# Mutating an antibody Fv against a peptidase S49 domain-containing protein

The target, from a marine metagenome peptidase S49 domain-containing protein: MPLRIRRRSSVTIVEIHGVIGNHVKIPEFSRLIDSVAGNQRLKALLLDIASPGGSATGSEVLYRAIYQVAEEKPVYAYVRRMGASDGYYLACAASKV

The starting Fv: VH: QVKLVESGGGVVQPGRSLRLSCEASGFTSSPNRNHWVRQAPGKGLEWVAVIFLKGSNKYYADSVKGRFTISRDNSKNTVFMQMDSLRAEDTAVYYCHRIDPLITAEDQYWGQGTLVTVSS VL: DIQMTQSPSTLSASVGDRVTITCRASQFIAFVLAWYQQKPGKAPKLLIYKASTLHSGVPSRFSGSGSETHFTLTISSLQPDDVATYYCQEYLFPPGTFGQGTKVEIK

A model of the two together, with the target as the first chain:
Amino acid sequence: MPLRIRRRSSVTIVEIHGVIGNHVKIPEFSRLIDSVAGNQRLKALLLDIASPGGSATGSEVLYRAIYQVAEEKPVYAYVRRMGASDGYYLACAASKV
Amino acid sequence: QVKLVESGGGVVQPGRSLRLSCEASGFTSSPNRNHWVRQAPGKGLEWVAVIFLKGSNKYYADSVKGRFTISRDNSKNTVFMQMDSLRAEDTAVYYCHRIDPLITAEDQYWGQGTLVTVSS
Amino acid sequence: DIQMTQSPSTLSASVGDRVTITCRASQFIAFVLAWYQQKPGKAPKLLIYKASTLHSGVPSRFSGSGSETHFTLTISSLQPDDVATYYCQEYLFPPGTFGQGTKVEIK
């Protein structure tokens, strides 16, 4: 299950597991991010990232989507060890401004 | 050099207004969010308000809702707080606090504070 | 609203002692907790963010742990320079609630 959604106390937790652009489907992720950005009842986004890697193009699309949420809501990432280099791009997007 | 400088504090009577400013210099990153945090003499830290980069998303502590307004002018890298209907309990040092979220290093910055005294 | 409960309110210890301060959130805040040090007349200084990440330039004797609702700040060997008031803050949600503070003193 490459994208899983949990909600806890107005926080949306998105689990990102697997290869971006393969296991993690870009259109599905983009719709999810858009729904979080548009929902004022959701106060923060947490990303639980465990990825062995992904395409540079897929990572950049996800980076931009996450960046837009961060302009209006807190976005925080927890990077698991299994995909540190590629998961680093997503984690960096979530915190970089 | 990254720096936050607060201004606009002073002594005023209850019911009057003040406008605080927080000017940021040396910052290049976005998005960011800016807070006002206050500390009454001898007391702990109390969060007051936050504004996000776009400026449309703002939140207030219940103790100041309806009286205080946070705003920003991104062309001047300045955050403001208009404080109306001031009360004695608003007496505090007001700090500007900025968070630039990063995954590997979270940058946070504090100004030196500006004193607001509300007394008859 | 989230309440942040810090304990103890005052702590006295000797130089070299291991010091532990706790902070408990009234609801889930994941790992989004910061620790600050404040000396009289100064703005707070960030020590730890995301519960356990040491801020740049902070001595390695400071460490943080915990997640979800229960968090600790530890000073492994208390030094005279560590005399200060310490605050936790959740910053997951607006607002960004602070604990009541812990004053650390040397005997």

The site includes a largely hydrophobic strand surface (Val11, Ile13, Leu46, Tyr76) bordered by Arg8 and Lys43, a helix carrying Tyr67, Ala70, Glu71 and Glu72, the following loop through Pro74, and the end of the chain at Val97. Antibody residues carry H: or L:, target residues have no prefix, and numbering is sequential along each chain. All structures and binding outcomes here are computed, not measured.

## 1. H:Pro31 to Val, H:Pro101 to Gln, L:Pro94 to Tyr

H:Pro31 in CDR-H1 rests on Tyr67, Ala70 and Val97. H:Pro101 in CDR-H3 only grazes Ser95, as L:Pro94 in CDR-L3 does Lys43.

The variant is predicted to improve binding and becomes the current lead. H:Gln101 hydrogen-bonds to the backbone of Ala70, Lys73 and Val75 and lies against Pro74. H:Val31 keeps Tyr67 and Ala70, while L:Tyr94 adds little. An amide satisfying exposed backbone groups is a plausible source of the gain, but the mutations are not tested separately.

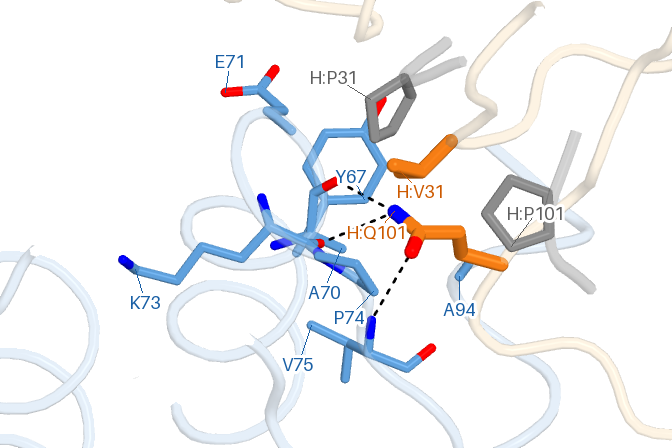
H:Pro31 to Val and H:Pro101 to Gln near Tyr67, Ala70, Lys73 and Val75, with old side chains gray, new ones orange and target residues blue. Here and below, any dashes link polar atoms that lie close in one sampled model; the text goes by what most predictions agree on, which may be fewer bonds.

## 2. L:Phe28 to Trp

This CDR-L1 phenylalanine sits against Arg8 and Ile13. Tryptophan comes out ahead in the prediction and is carried forward. It keeps those contacts and adds Ser9, Val11 and Leu46, so the larger ring probably helps by covering more of the hydrophobic strands. Elsewhere, L:Lys50 gains a hydrogen bond to the Ala77 backbone.

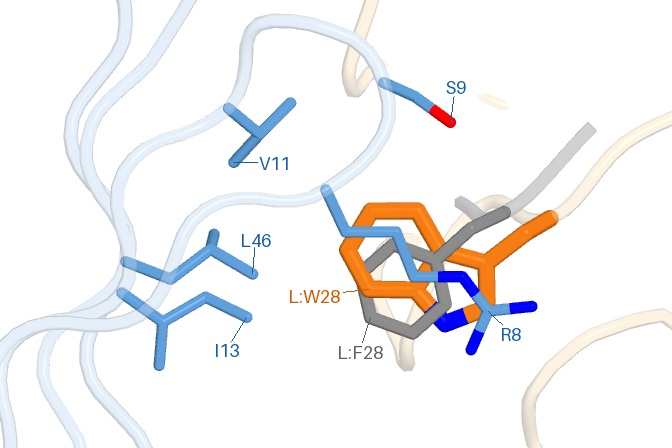
L:Phe28 to Trp beside Arg8, Ser9, Val11, Ile13 and Leu46.

## 3. H:Leu53 to Gln, L:Ala30 to Ile, L:Tyr91 to Trp

H:Leu53 in CDR-H2 touches Glu71 and shares a backbone hydrogen bond with it. L:Ala30 in CDR-L1 brushes Leu46, and L:Tyr91 in CDR-L3 holds Tyr76 through packing and a backbone hydrogen bond.

The predicted effect is strongly negative. L:Ile30 reaches Leu46 and L:Trp91 keeps Tyr76, but the Glu71 bond at H:53 is lost, along with the L:Lys50 bond and the contact of L:Phe31 with Tyr76. Extra bulk may unseat these neighbors, though no single mutation can be blamed.

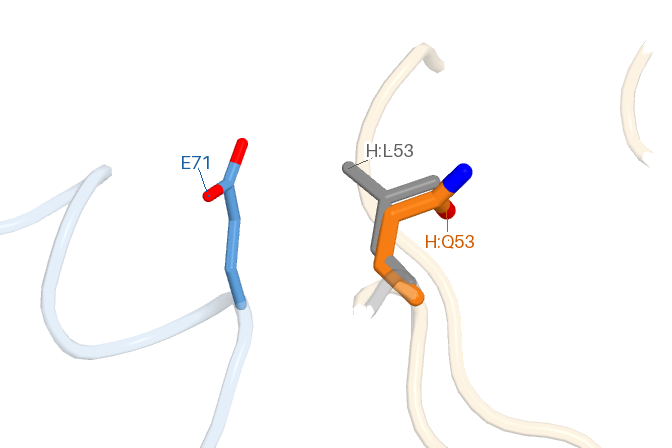
H:Leu53 to Gln beside Glu71.

## 4. H:Val31 to Met, L:Tyr91 to Phe, L:Phe93 to Trp

H:Val31 contacts Tyr67 and Ala70. In CDR-L3, L:Tyr91 meets Tyr76 and L:Phe93 covers Ser9, Val11 and Lys43.

This combination comes out behind in the prediction. H:Met31 adds Glu71 and L:Phe91 preserves the tyrosine's contacts, but L:Trp93 retains only Val11. A poorer fit of that larger ring is one possible explanation.

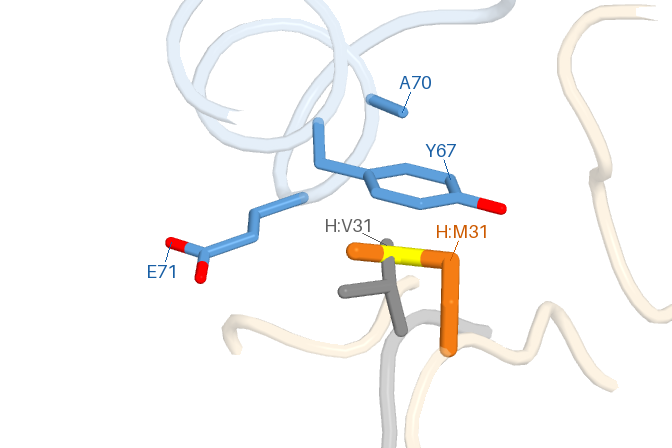
H:Val31 to Met beside Tyr67, Ala70 and Glu71.

## 5. H:Ile103 to Met

In the current lead, this CDR-H3 isoleucine only skims Ala77. The mutation is predicted to impair binding. Methionine finds no stable partner, while L:Trp28 loses Ser9 and L:Tyr94 loses Pro74, so the cost may be indirect.

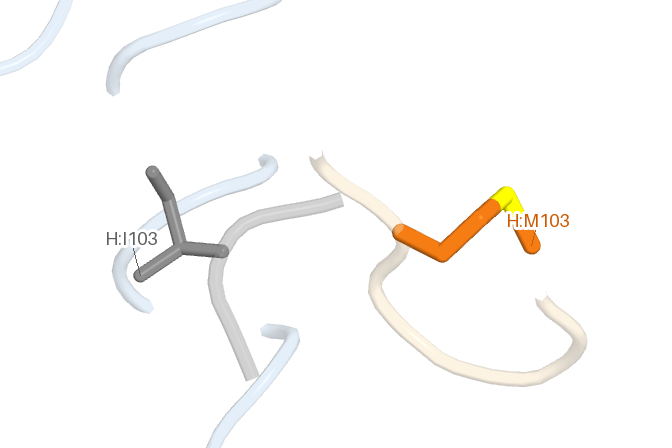
H:Ile103 to Met, with the old binder laid onto the new pose and no target residue close enough to draw.

## 6. L:Leu92 to Arg

L:Leu92 in CDR-L3 nestles against Val11 and Tyr76. Arginine falls far behind in the prediction, and the antibody cannot be placed reliably on the target. There are no new contacts to interpret, but a long, charged side chain probably suits this hydrophobic spot poorly.

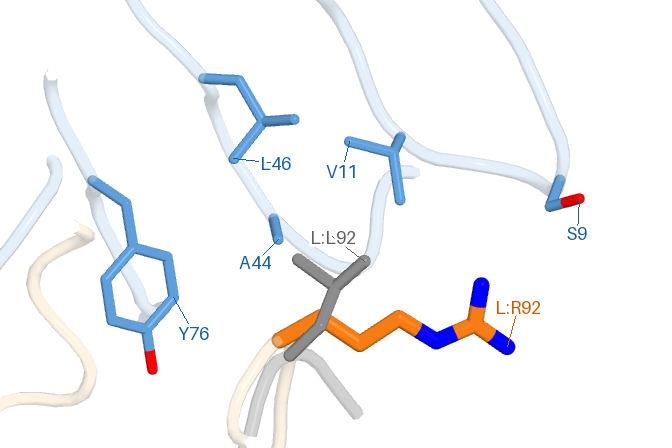
L:Leu92 to Arg, laid onto the earlier design's pose near Val11, Ala44, Leu46 and Tyr76.

## 7. H:Val31 to Asp, H:Phe52 to Glu, L:Trp28 to His

H:Val31 lies on Tyr67 and Ala70, H:Phe52 in CDR-H2 spans Glu71 through Pro74, and L:Trp28 covers the patch around Val11 and Ile13.

Together the mutations are predicted to impair binding severely, leaving the bound arrangement uncertain. The new acids could be repelled by Glu71 and Glu72, and histidine offers less hydrophobic surface, but these effects cannot be separated.

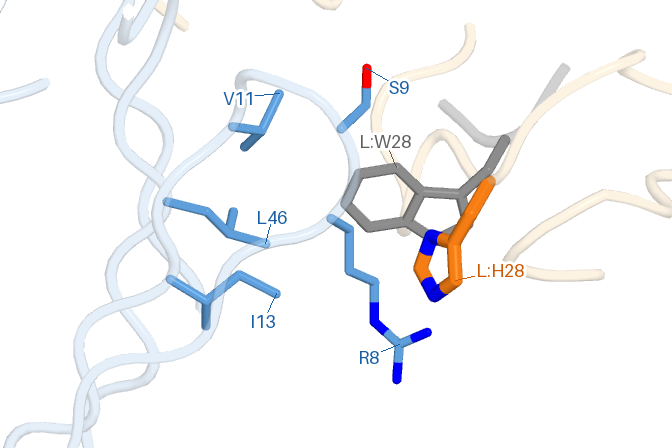
L:Trp28 to His with Arg8, Val11, Ile13 and Leu46.

## 8. L:Trp28 to Thr

The tryptophan touches Arg8, Ser9, Val11, Ile13 and Leu46. With threonine, the predicted effect is strongly negative. Only a glancing contact with Arg8 remains at this position, and the L:Lys50 bond to Ala77 disappears. Read alongside variant 2, this suggests that the patch rewards broad coverage by a large ring.

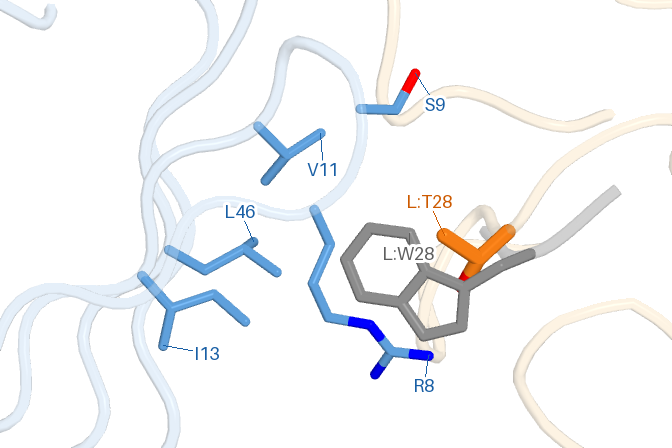
L:Trp28 to Thr with Arg8, Val11, Ile13 and Leu46.

## 9. H:Asn57 to Ser

H:Asn57 in CDR-H2 hydrogen-bonds to the Glu72 backbone. Predicted binding is essentially unchanged, so the current lead stays. Serine makes the same bond and also rests against Glu72, so either small polar residue seems adequate.

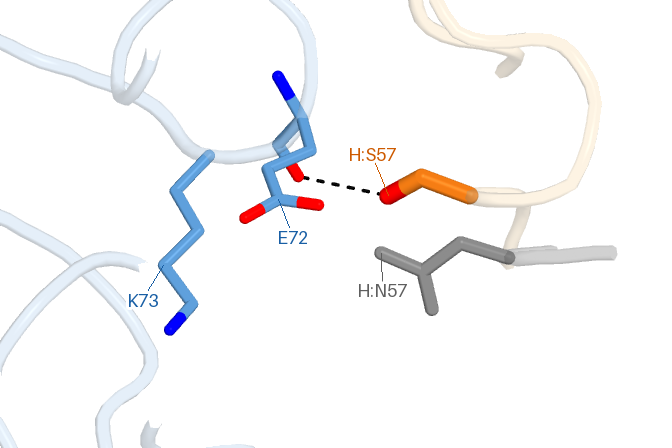
H:Asn57 to Ser beside Glu72 and Lys73.

## 10. L:Tyr94 to Gly

In the current lead, L:Tyr94 hydrogen-bonds to the Lys43 backbone and leans on Pro74. The variant comes out level in the prediction and is not adopted. Glycine scarcely reaches Pro74, while L:Phe93 picks up Ala44. The tyrosine's contacts apparently contribute little, or their loss is offset.

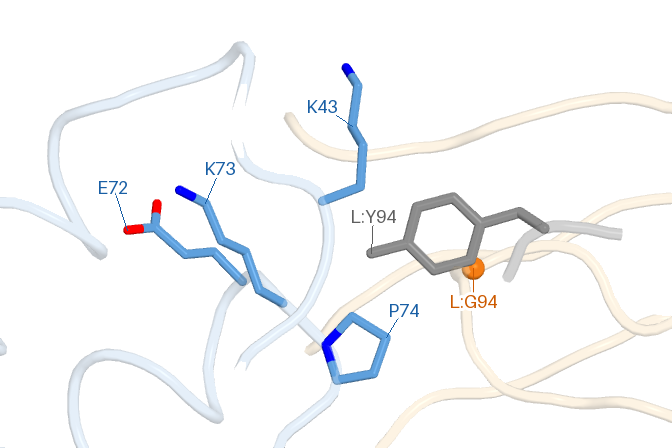
L:Tyr94 to Gly near Lys43 and Pro74.

## 11. H:Glu106 to Gln

This CDR-H3 glutamate has no lasting contact with the target. The predicted effect is neutral, and glutamate stays. Glutamine hydrogen-bonds to the Val75 backbone and touches Tyr76, but these gains may only repay the cost of taking an amide out of water.

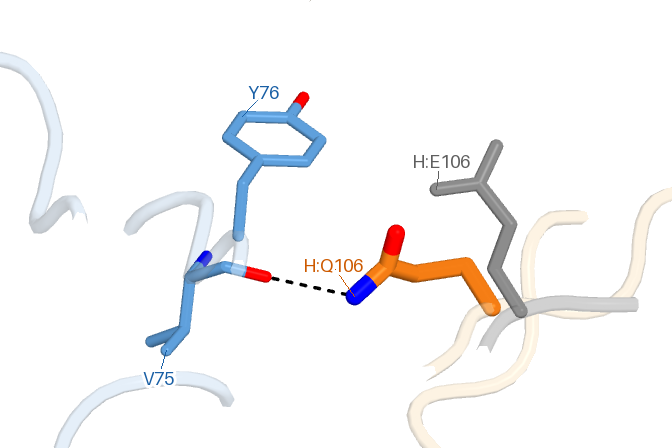
H:Glu106 to Gln beside Val75 and Tyr76.

## 12. H:Gly55 to Pro, H:Thr104 to Glu, L:Trp28 to Phe

Neither H:Gly55 in CDR-H2 nor H:Thr104 in CDR-H3 consistently touches the target, whereas L:Trp28 covers the strand patch.

The variant is predicted to impair binding. The antibody shifts, H:Glu104 meets Lys96, and L:Phe28 keeps Arg8, Ile13 and Leu46 but misses Ser9 and Val11. Undoing variant 2 probably contributes, although the other mutations may matter too.

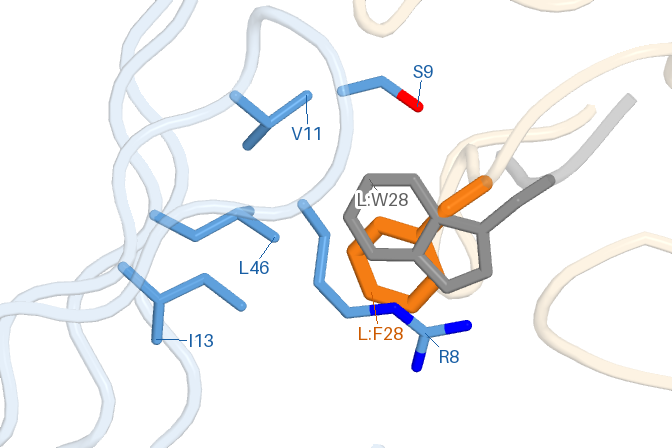
L:Trp28 to Phe with Arg8, Ser9, Val11, Ile13 and Leu46.

## 13. H:Arg33 to Leu, H:Phe52 to Val, H:Ile103 to Thr

H:Arg33 in CDR-H1 lies along Pro74 and hydrogen-bonds to Tyr76. H:Phe52 covers Glu71 through Pro74, and H:Ile103 just reaches Ala77.

In the prediction this set comes out far behind. H:Leu33 and H:Thr103 make no stable contacts, H:Val52 only grazes Glu71, and the shifted antibody loses the backbone bonds from H:Leu53 and H:Lys54 to Glu71. The shorter side chains plausibly remove support around the end of the target helix, with each one's share unknown.

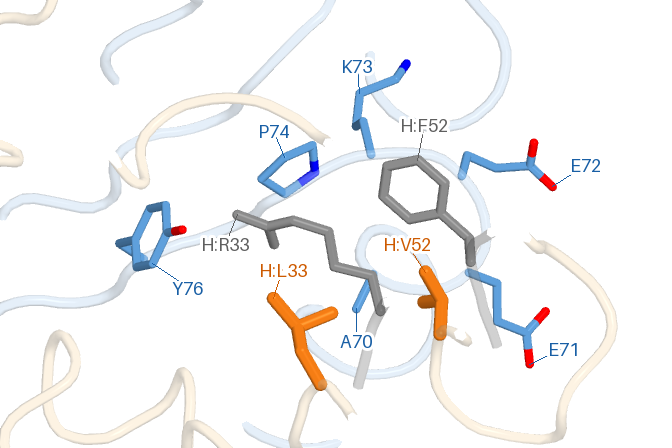
H:Phe52 to Val and H:Arg33 to Leu near Glu71, Glu72, Pro74 and Tyr76.

## 14. L:Val32 to Phe

L:Val32 in CDR-L1 contacts Tyr76. The predicted effect of phenylalanine is negative. It keeps Tyr76 and adds Leu46, but L:Phe31 loses Tyr76, L:Trp28 loses Ser9 and H:Gln101 loses its packing against Ala70. The ring may be crowding residues that already fit.

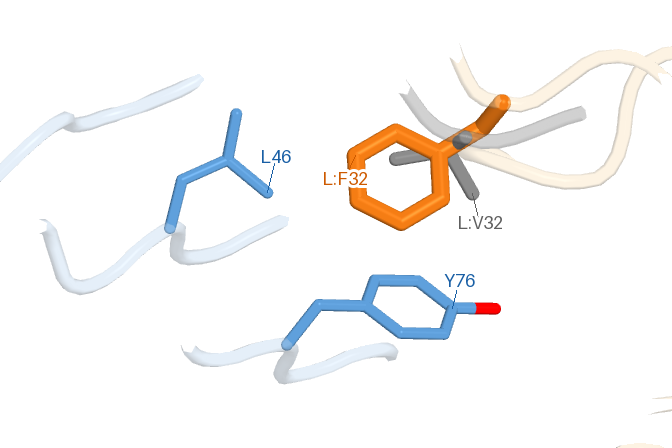
L:Val32 to Phe beside Leu46 and Tyr76.

## 15. L:Leu92 to Tyr

The leucine sits against Val11 and Tyr76. Tyrosine is predicted to impair binding greatly, and no trustworthy bound structure emerges. Since both arginine and uncharged tyrosine fare badly, charge alone is an unlikely explanation. The spot seems to need a compact, nonpolar side chain.

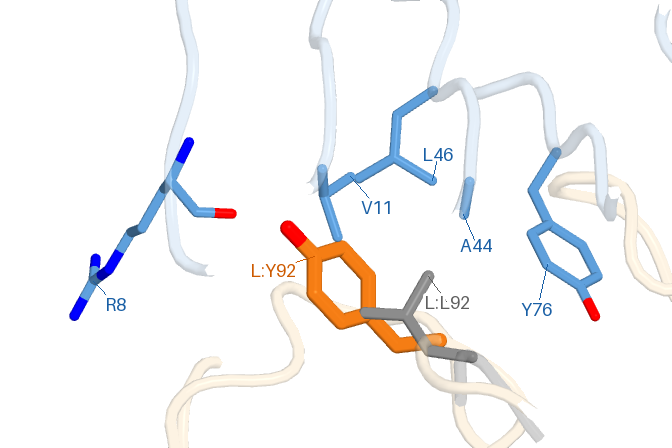
L:Leu92 to Tyr, laid onto the earlier design's pose near Val11, Ala44, Leu46 and Tyr76.

## 16. H:Asn57 to Ser, H:Ile103 to Met, H:Glu106 to Leu

H:Asn57 bonds to the Glu72 backbone, H:Ile103 skims Ala77, and H:Glu106 has no regular partner.

The variant comes out ahead in the prediction and becomes the current lead. H:Ser57 keeps the Glu72 bond as the antibody shifts. H:Leu106 settles against Tyr76 and Val97 and pairs its backbone with that of Val97. H:Met103 meets Tyr63 and hydrogen-bonds through its backbone to Tyr67, while H:Gln101 and H:Thr104 reach Ile66.

Alone, the serine is neutral and the methionine unfavorable in the predictions. Leucine may therefore help seat CDR-H3 on hydrophobic surface where methionine becomes useful, but it is never tested by itself.

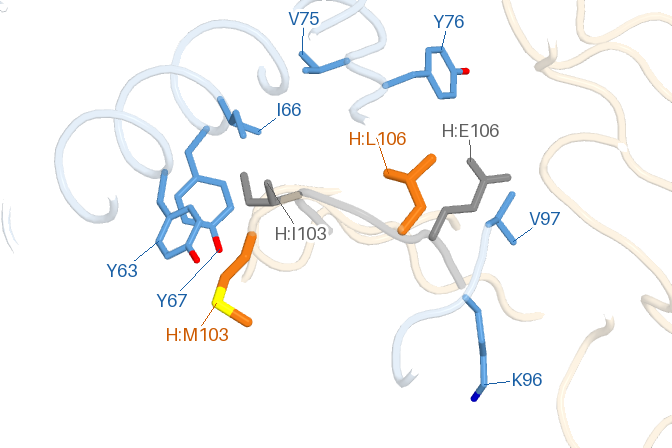
H:Ile103 to Met and H:Glu106 to Leu near Tyr63, Ile66, Tyr67, Tyr76 and Val97.

## 17. H:Thr104 to Glu, H:Gln108 to Leu, L:Lys50 to Leu

In CDR-H3, H:Thr104 now sits among Tyr63, Ile66, Ala77 and Val79, and H:Gln108 touches Val97. L:Lys50 in CDR-L2 bonds to the Ala77 backbone.

The predicted effect is negative. The antibody moves, and none of the new residues holds a contact. A charge is probably unwelcome in the threonine's nonpolar surroundings, and leucine cannot replace the lysine's side-chain hydrogen bond, though neither cause is isolated.

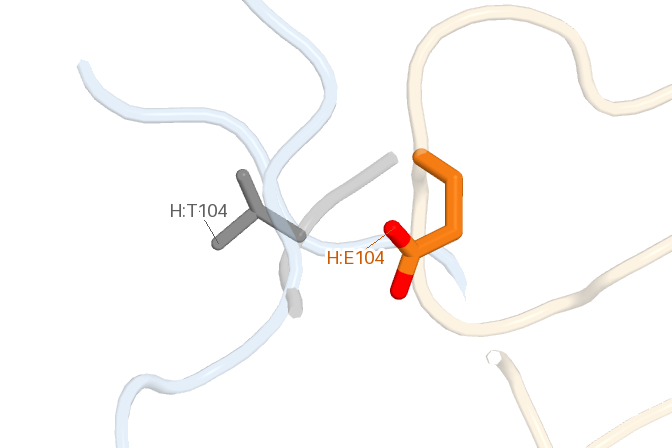
H:Thr104 to Glu, with the old binder laid onto the new pose and no target residue close enough to draw.

## 18. H:Ala105 to Gly

This CDR-H3 alanine makes only slight contact with Val97. Glycine comes out behind in the prediction. It has no stable contact, and neighboring H:Thr104 loses Ile66. So small a change in contacts hardly explains the result, but glycine may make the loop more flexible.

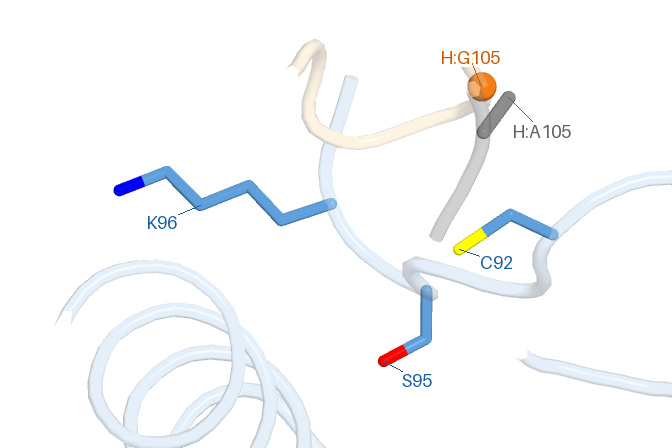
H:Ala105 to Gly near Cys92, Ser95 and Lys96.

## The final design and what the target wants

The best design is variant 16: VH: QVKLVESGGGVVQPGRSLRLSCEASGFTSSVNRNHWVRQAPGKGLEWVAVIFLKGSSKYYADSVKGRFTISRDNSKNTVFMQMDSLRAEDTAVYYCHRIDQLMTALDQYWGQGTLVTVSS VL: DIQMTQSPSTLSASVGDRVTITCRASQWIAFVLAWYQQKPGKAPKLLIYKASTLHSGVPSRFSGSGSETHFTLTISSLQPDDVATYYCQEYLFYPGTFGQGTKVEIK

It carries H:Val31, H:Ser57, H:Gln101, H:Met103, H:Leu106, L:Trp28 and L:Tyr94. It comes out far ahead of the start in the prediction, with moderate confidence in the modelled interface.

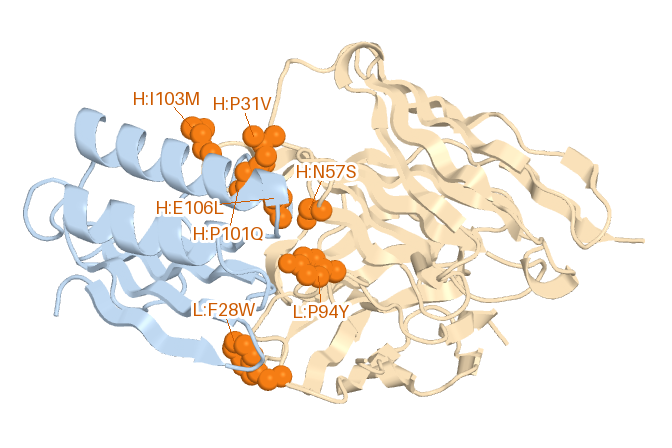
The whole final complex, with the target pale blue, the binder pale orange and side chains that differ from the start as orange spheres.

On the target's strands, the predictions most clearly favor a large aromatic at L:28, with tryptophan ahead of phenylalanine and far ahead of threonine. Nearby they favor compact hydrophobic residues: leucine at L:92 against Val11 and Tyr76, and valine at L:32.

Around Glu71 to Tyr76, they favor keeping the ring of H:Phe52, the long, hydrogen-bonding H:Arg33 and the CDR-H2 backbone bonds to Glu71. In CDR-H3 they favor uncharged H:Gln101, H:Met103, H:Thr104 and H:Leu106 across Tyr63, Ile66, Tyr76 and Val97. The evidence for both groups comes from combined mutations, so treat each as a set. H:57 tolerates asparagine or serine, and L:94 tyrosine or glycine.

The predictions argue against charge or extra bulk at L:92, a smaller residue at L:28, a ring at L:32 and glycine at H:105. More tentatively, they disfavor acids at H:31, H:52 and H:104.